Biochemist: The target is a PqqD family protein from Campylobacterota, possibly one domain of it. How does a nanobody satisfy a site that mixes greasy helical surfaces, charged side chains and an exposed strand edge?

Target: MLLNEMIIDENNMAFIPSLGTSYQLNKTAREIIDLLKQGKTKDEIVKIITDETGANWRDVYIDVEDFFQKLKVYGLIQ

Starting nanobody: QVKLQESGGGLVQPGGSLRLSCASSVPLSSDSSMGWYRQAPGKQRELVAGIDNGGRTDYADSVKGRFTISRDDAKNTVFLQMNSLTTEDTAVYYCNAEFYTRRFAVSYWGQGTQVTVSS

Backbone model:
Amino acid sequence: MLLNEMIIDENNMAFIPSLGTSYQLNKTAREIIDLLKQGKTKDEIVKIITDETGANWRDVYIDVEDFFQKLKVYGLIQ
Amino acid sequence: QVKLQESGGGLVQPGGSLRLSCASSVPLSSDSSMGWYRQAPGKQRELVAGIDNGGRTDYADSVKGRFTISRDDAKNTVFLQMNSLTTEDTAVYYCNAEFYTRRFAVSYWGQGTQVTVSS
């Protein structure tokens, strides 16, 4: 995954050296990316975020699924 | 990879018009909104106009009535029509795409196109 080479600074600005591309992330987007880099699966991430926020798991699942699809569009994951 | 490419900038006289284009390498509907920002020398980048997937638009007060943002989903392109230009509109204009859910937000920028309004 190109995501593994992503470097994220203290302002959640993300940079991929091999592509020279930059993205601005919010705090929650950074968390999901960090969990992906730790090898967590989509289902594990949904559970972690649900447990942390107390949100409805179906809403978390939809948001996580939408974000994964966007990461695929960006070419960062397969 | 995703890429935004601006074009249509240039030199124009006060009172003139320009049309900026922002070509996206992906369907426009894959993002939540698209927009134009500008940055003049020595100033912070500011929002000029935005448009979401529903076609709802938003404009900075300084450009209302003079600028129009639009989108053509078939061409993967967002436009900014700029009329009645003044020297205060001189800036680098940047295309921006933003994807957001209730929880996650990501944005991405083009490289910019220079607009210079000078007599």
């Amino acid at each position: 995954m190109l995501l593994n080479e992503m470097i994220i600074d203290e302002n959640n600005m993300a940079f991929i050296p091999s592509l020279g591309t930059s993205y601005q992330l919010n705090k929650t987007a950074r968390e999901i990316i960090d969990l992906l880099k730790q090898g967590k699966t989509k289902d594990e991430i949904v559970k972690i975020i649900t447990d942390e926020t107390g949100a409805n798991w179906r809403d978390v699942y939809i948001d996580v699924e939408d974000f994964f699809q966007k990461l695929k569009v960006y070419g960062l994951i397969q | 990879q995703v890429k935004l490419q601006e074009s249509g900038g240039g030199l124009v006289q006060p009172g003139g018009s320009l049309r900026l284009s922002c070509a996206s390498s992906v369907p426009l509907s894959s993002d939540s909104s698209m927009g134009w920002y500008r940055q003049a020398p020595g100033k912070q980048r500011e929002l000029v106009a935005g448009i979401d997937n529903g076609g709802r638009t938003d404009y900075a007060d300084s450009v209302k009535g003079r600028f129009t943002i639009s989108r053509d989903d078939a061409k993967n392109t967002v436009f900014l029509q700029m009329n009645s230009l003044t020297t205060e509109d001189t800036a680098v204009y940047y295309c921006n795409a933003e994807f957001y859910t209730r929880r996650f937000a990501v944005s991405y920028w083009g490289q910019g196109t220079q607009v210079t309004v000078s007599s």

Structural biologist: All structures and outcomes here are a model's predictions, not laboratory measurements. Numbering runs sequentially along each chain, without an antibody scheme. Substitutions are always in the binder, and the residues they contact are the target's. Each step builds on the reference, the best design so far.

Biochemist: Take arginine 102 to leucine with tyrosine 108 to arginine, both in CDR3. Arg102 forms salt bridges with target Asp59 and Asp63, and Tyr108 rests on Tyr23. Is binding predicted to strengthen?

Structural biologist: No, it is predicted to be far weaker, with no reliable pose. Losing charge pairing or aromatic packing could each be responsible.

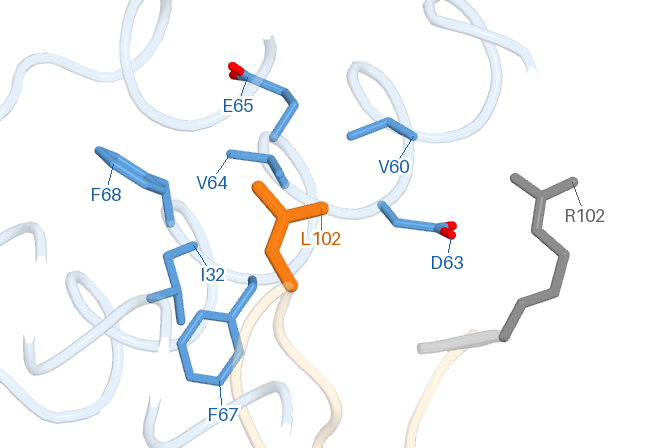
Arginine 102 to leucine, overlaid on the earlier pose near target Val60, Asp63 and Phe67, with the old side chain gray, the new orange and the target blue. These views use one predicted model apiece and draw its polar contacts as dashes; the discussion ignores those that don't recur across predictions.

Biochemist: Ser107 pairs backbones with target Gln24. What happens with serine 107 to asparagine?

Structural biologist: Predicted binding deteriorates, and the placement becomes uncertain. A larger side chain may fit poorly beside that strand.

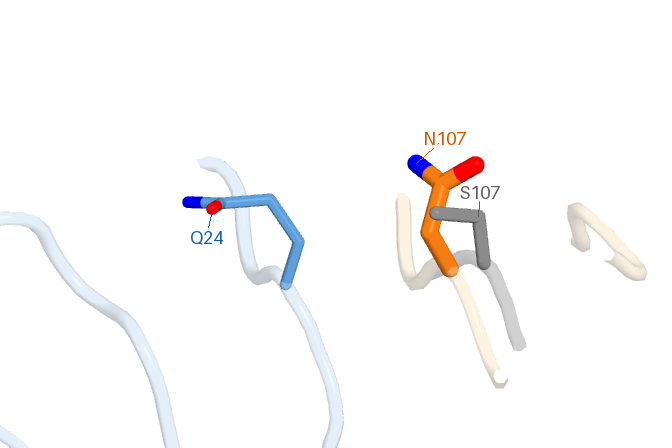
Serine 107 to asparagine, beside target Gln24.

Biochemist: CDR3's Thr101 grazes target Asp63 and Asp66. Threonine 101 to tyrosine: tighter, looser or the same?

Structural biologist: Much looser in the model, which finds no convincing complex. Perhaps the ring lacks room against the helix.

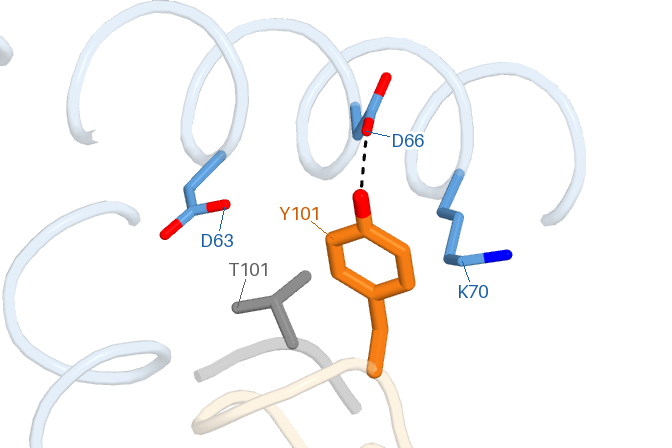
Threonine 101 to tyrosine, near target Asp63, Asp66 and Lys70.

Biochemist: Now methionine 34 to valine, arginine 102 to asparagine and serine 107 to alanine. Met34, in CDR1, has no persistent contact, Arg102 holds the target's aspartates and Ser107 pairs with Gln24. Are they expected to strengthen binding?

Structural biologist: Yes, likely, and this becomes the reference. Val34 makes no lasting contact either, Asn102 only brushes Asp63, Ala107 keeps the backbone bond, and binder Trp109 now packs on Gln24. No single substitution can take credit, but the Arg102 salt bridges appear dispensable.

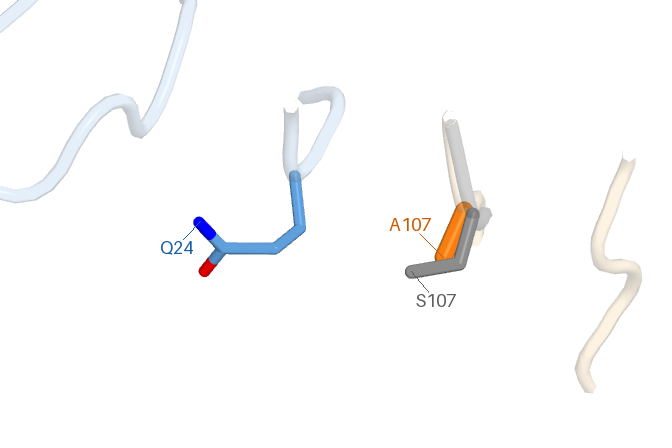
Serine 107 to alanine, beside target Gln24.

Biochemist: CDR1's Ser30 hydrogen-bonds to target Lys70 through backbone and side chain. What does serine 30 to glycine do?

Structural biologist: Computed binding deteriorates sharply, and no dependable pose emerges. Glycine removes the hydroxyl and may loosen the loop.

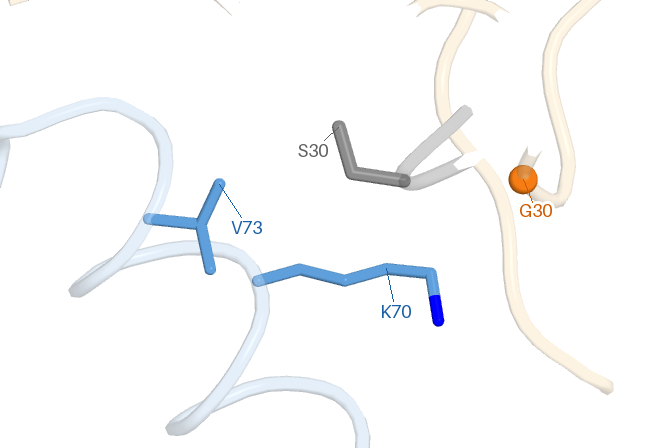
Serine 30 to glycine, near target Lys70 and Val73.

Biochemist: Your verdict on valine 26 to isoleucine with phenylalanine 104 to histidine? CDR1's Val26 touches target Val73, while CDR3's Phe104 nestles among Thr28, Ala29, Ile32, Ile49, Asp63, Val64 and Phe67.

Structural biologist: Far looser by prediction, without a settled pose. I suspect polar histidine in that mostly greasy pocket, though Ile26 may contribute.

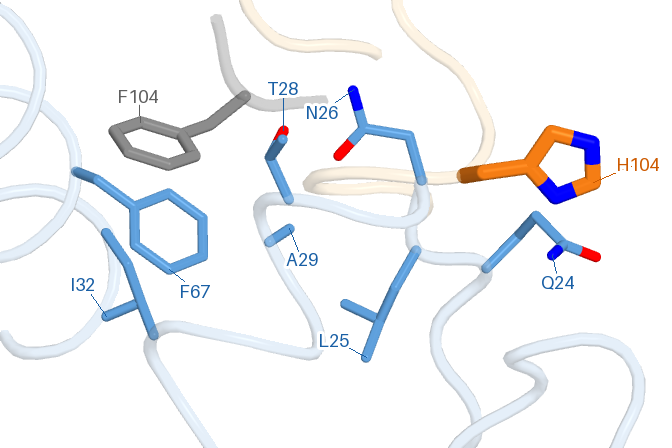
Phenylalanine 104 to histidine, overlaid on the earlier pose near target Ala29, Ile32 and Phe67.

Biochemist: Are serine 30 to methionine and tyrosine 108 to leucine likely to help? The old residues engage target Lys70 and Tyr23, respectively.

Structural biologist: No, binding is expected to weaken greatly, and the model cannot place the nanobody reliably. Losing either the serine hydroxyl or the aromatic ring might explain it.

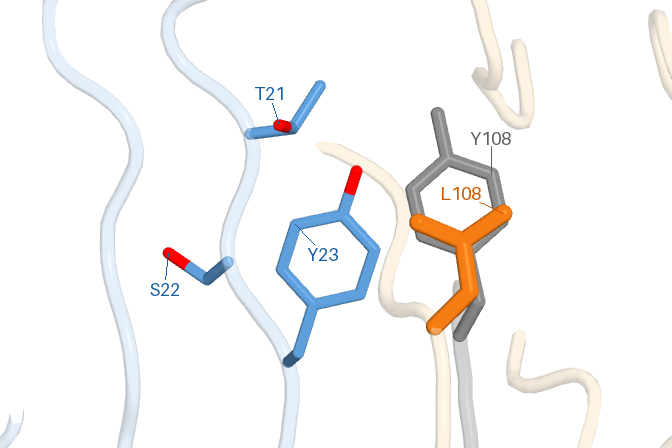
Tyrosine 108 to leucine, near target Thr21, Ser22 and Tyr23.

Biochemist: Asn102 only skims target Asp63. What happens with asparagine 102 to lysine?

Structural biologist: Predicted binding improves, so Lys102 joins the reference. It only grazes Asp59 and Asp63, but binder Arg103 gains a backbone hydrogen bond to Asp63. Positive charge may suit this acidic patch, although charge alone cannot explain the earlier gain when arginine left.

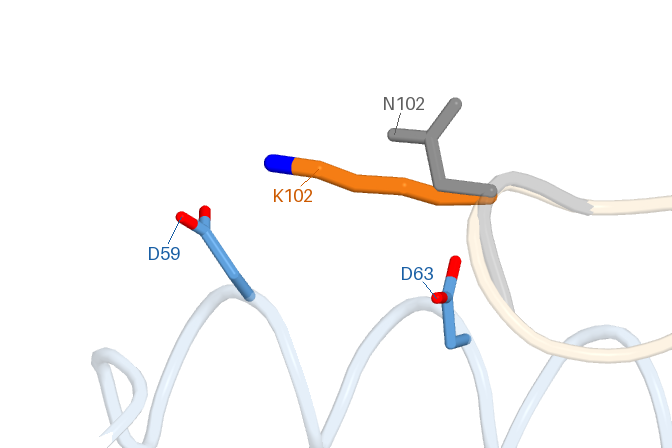
Asparagine 102 to lysine, near target Asp59 and Asp63.

Biochemist: Phe104 fills the target pocket around Ile32 and Phe67. Phenylalanine 104 to tyrosine: tighter, looser or the same?

Structural biologist: Much looser, the model says. Tyr104 stays in the pocket but loses Ile49, and binder Arg103 loses its Val60 packing and backbone bond to Asp63. The hydroxyl is probably awkward to bury.

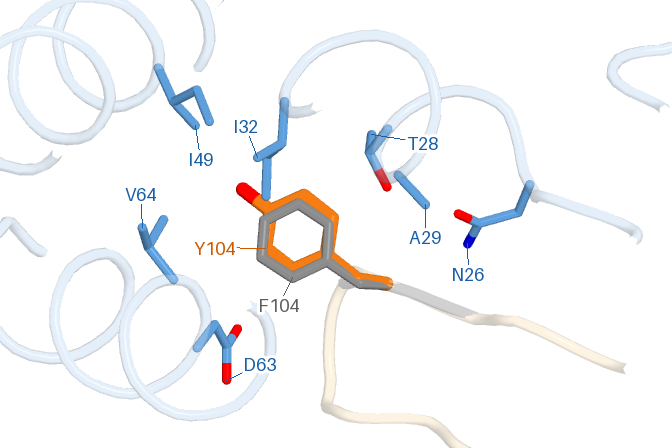
Phenylalanine 104 to tyrosine, among target Ala29, Ile32, Ile49 and Val64.

Biochemist: Consider phenylalanine 99 to tyrosine, lysine 102 to phenylalanine and alanine 107 to serine. CDR3's Phe99 lies against target Asp66, Phe67 and Lys70, Lys102 skims the aspartates, and Ala107 pairs with Gln24. Is a gain likely?

Structural biologist: No, a large loss is predicted, with no trustworthy pose. A hydroxyl at 99 or a greasy ring beside the acids could be the trouble.

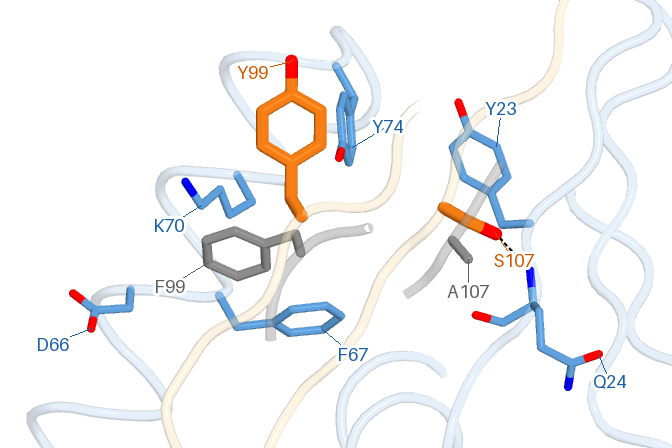
Phenylalanine 99 to tyrosine and alanine 107 to serine, near target Gln24, Asp66, Phe67 and Lys70.

Biochemist: Arg103 forms a salt bridge with target Asp63, packs on Val60, and bonds through its backbone to Asn26, Thr28 and Asp63. What follows from arginine 103 to tyrosine?

Structural biologist: Modelled binding deteriorates, and the pose changes. Tyr103 hydrogen-bonds to Asp66 and the backbones of Asn26 and Asp63, and packs on Asp66, Phe67 and Lys70. That apparently fails to replace the salt bridge.

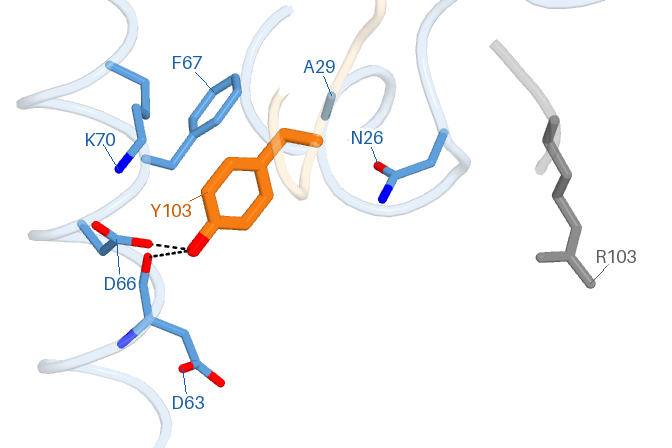
Arginine 103 to tyrosine, with the old binder overlaid on the new pose, near target Asn26, Asp63, Asp66 and Phe67.

Biochemist: And your verdict on arginine 103 to alanine, at that same partner of target Asp63?

Structural biologist: Far looser in the prediction, with no credible placement. Both replacements suggest that arginine's charge and reach help anchor the loop.

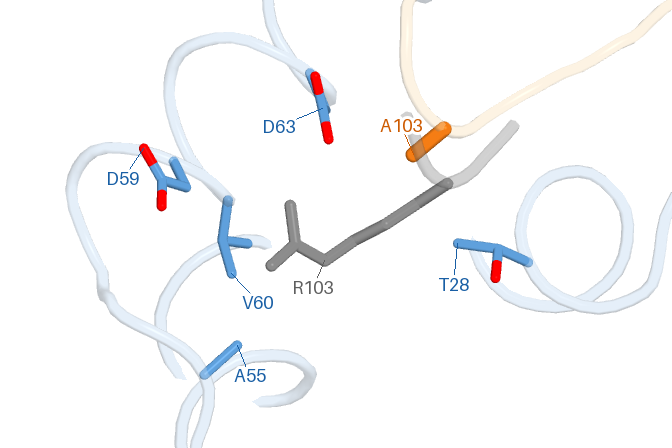
Arginine 103 to alanine, near target Asp59, Val60 and Asp63.

Biochemist: Ala105 packs on target Asn26 and bonds to it through the backbone, while Ala107 pairs with Gln24. Are alanine 105 to serine and alanine 107 to serine predicted to strengthen binding?

Structural biologist: No, they are probably neutral, and the reference stays. The packing on Asn26 goes, but the backbone bonds survive, presumably because they need no particular side chain.

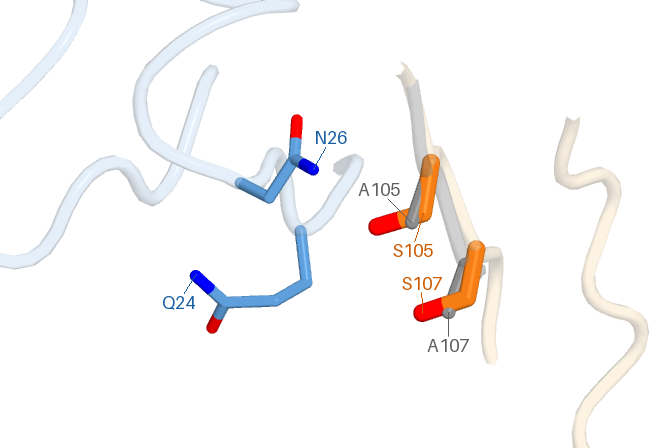
Alanine 105 to serine and alanine 107 to serine, beside target Gln24 and Asn26.

Biochemist: Between them, Val106 sits against target Tyr23, Leu25, Phe67 and Tyr74. What happens with valine 106 to arginine?

Structural biologist: Predicted binding falls steeply, and no pose is convincing. A long, charged side chain probably cannot settle into this hydrophobic patch.

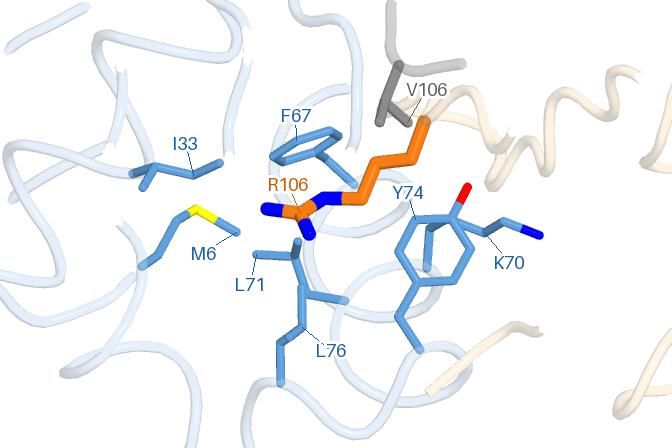
Valine 106 to arginine, overlaid on the earlier pose near target Phe67, Leu71 and Tyr74.

Biochemist: Phe99 and Phe104 both touch target Phe67. Phenylalanine 99 to tyrosine plus phenylalanine 104 to tyrosine: tighter, looser or the same?

Structural biologist: Much looser, as modelled. Both tyrosines hydrogen-bond to Asp66, and Tyr104 also to Phe67's backbone. However, Tyr99 loses Phe67, and Tyr104 loses Ile32, Ile49 and Val64. The polar bonds seem poor compensation, though Tyr104 alone already costs heavily.

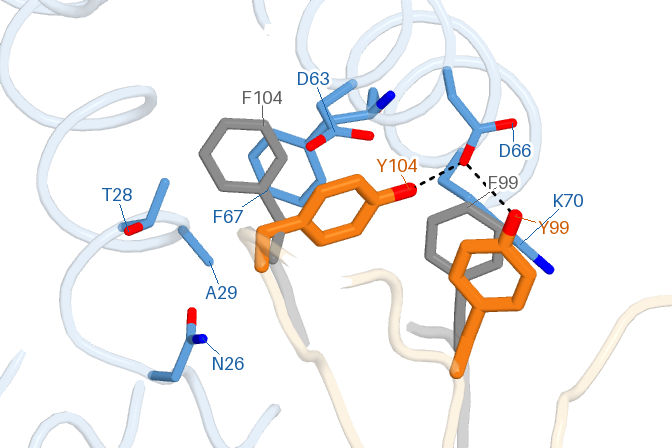
Phenylalanine 99 to tyrosine and phenylalanine 104 to tyrosine, near target Ala29, Asp66, Phe67 and Lys70.

Biochemist: CDR1's Asp31 forms a salt bridge with target Lys70, which Phe99 also touches. Is aspartate 31 to threonine with phenylalanine 99 to tyrosine likely to help?

Structural biologist: No, it is predicted to weaken binding greatly, leaving the pose unresolved. The missing charge may matter, but Tyr99 also recurs in poor designs, never alone.

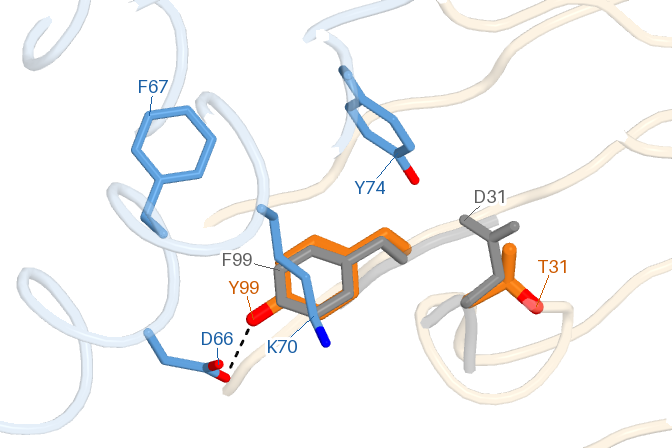
Aspartate 31 to threonine and phenylalanine 99 to tyrosine, near target Asp66, Phe67 and Lys70.

Biochemist: Phe104 reaches target Ile49 and Val64 in its pocket. What happens with phenylalanine 104 to leucine?

Structural biologist: Computed binding deteriorates, though less than with tyrosine. Leu104 misses both, despite binder Lys102 gaining a salt bridge to Asp59 and Ser30 touching Val73. Leucine's shape may suit the pocket less well.

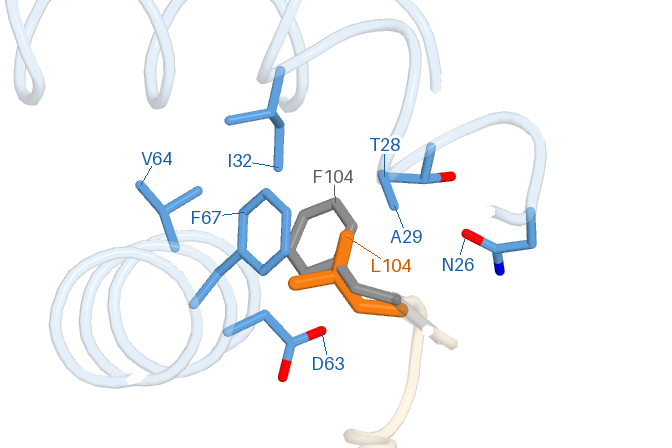
Phenylalanine 104 to leucine, among target Ala29, Ile32, Val64 and Phe67.

Biochemist: Your verdict on phenylalanine 104 to isoleucine with alanine 105 to tyrosine? The old residues occupy that pocket and bond to target Asn26, respectively.

Structural biologist: Tighter by prediction, and both enter the reference. Ile104 packs on Ala29, Ile32, Asp63 and Phe67, while Tyr105 keeps the backbone bonds and packing at Asn26. Isoleucine also misses Ile49 and Val64, so the contacts don't explain the gain, and neither substitution is tested alone.

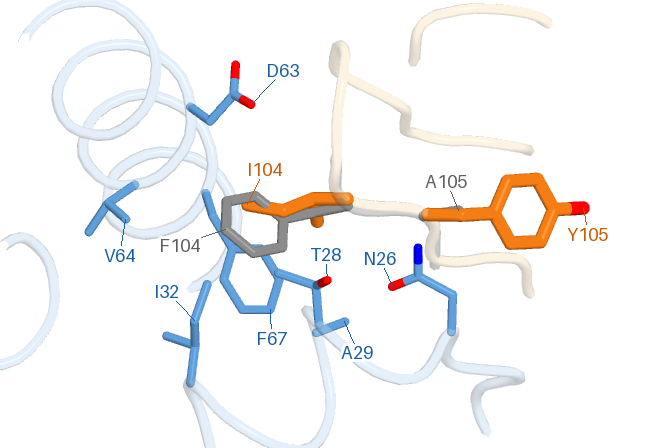
Phenylalanine 104 to isoleucine and alanine 105 to tyrosine, near target Asn26, Ala29, Ile32 and Phe67.

Biochemist: Take serine 30 to glycine, tyrosine 100 to histidine and alanine 107 to serine. Ser30 bonds to target Lys70, CDR3's Tyr100 has no regular contact, and Ala107 pairs with Gln24. Is binding expected to strengthen?

Structural biologist: No, it is predicted to weaken. Gly30 hardly reaches Lys70, His100 has no stable contact, Ser107 keeps the pairing, and binder Val106 loses Tyr74. The lost Lys70 bonds are a plausible cause, given glycine's earlier showing.

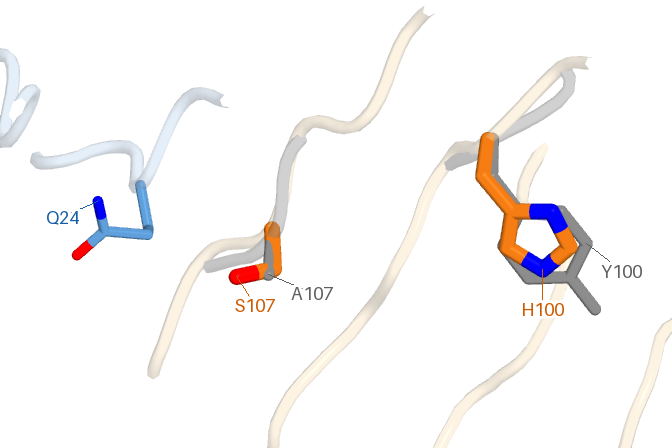
Alanine 107 to serine and tyrosine 100 to histidine, with target Gln24.

Biochemist: Which design is best overall?

Structural biologist: The one carrying Val34, Lys102, Ile104, Tyr105 and Ala107. It is predicted to bind far better than the start, with a confidently modelled interface.

Final nanobody: QVKLQESGGGLVQPGGSLRLSCASSVPLSSDSSVGWYRQAPGKQRELVAGIDNGGRTDYADSVKGRFTISRDDAKNTVFLQMNSLTTEDTAVYYCNAEFYTKRIYVAYWGQGTQVTVSS

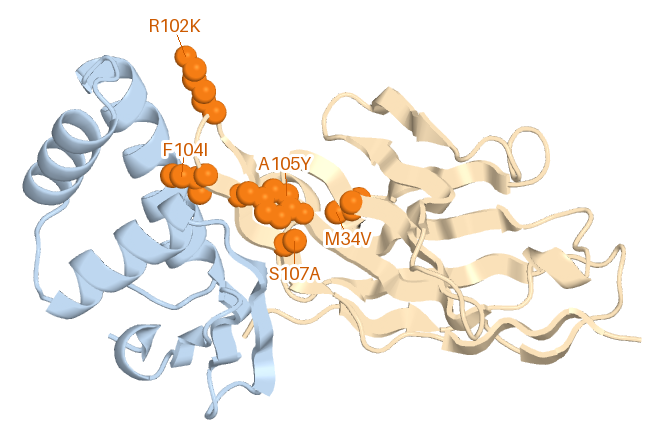
The final complex, with the target pale blue, the binder pale orange and side chains differing from the start as orange spheres.

Biochemist: So what does this target want from a binder?

Structural biologist: The predictions favor a CDR3 whose backbone at 105 and 107 pairs with target Asn26 and Gln24, with alanine or serine at 107 and latitude at 105. They favor nonpolar side chains around target Phe67: Phe99, Val106, and at 104 either phenylalanine or isoleucine, the latter accompanied by Tyr105. Binder Tyr108 adds packing on target Tyr23 and Tyr74.

Around that core, they favor binder Arg103 and Thr101 against target Asp63, Lys102 near the acidic patch, and Ser30 and Asp31 facing target Lys70. They disfavor polar rings at 104, arginine at 106, tyrosine at 101, asparagine at 107, and giving up Arg103 or Ser30.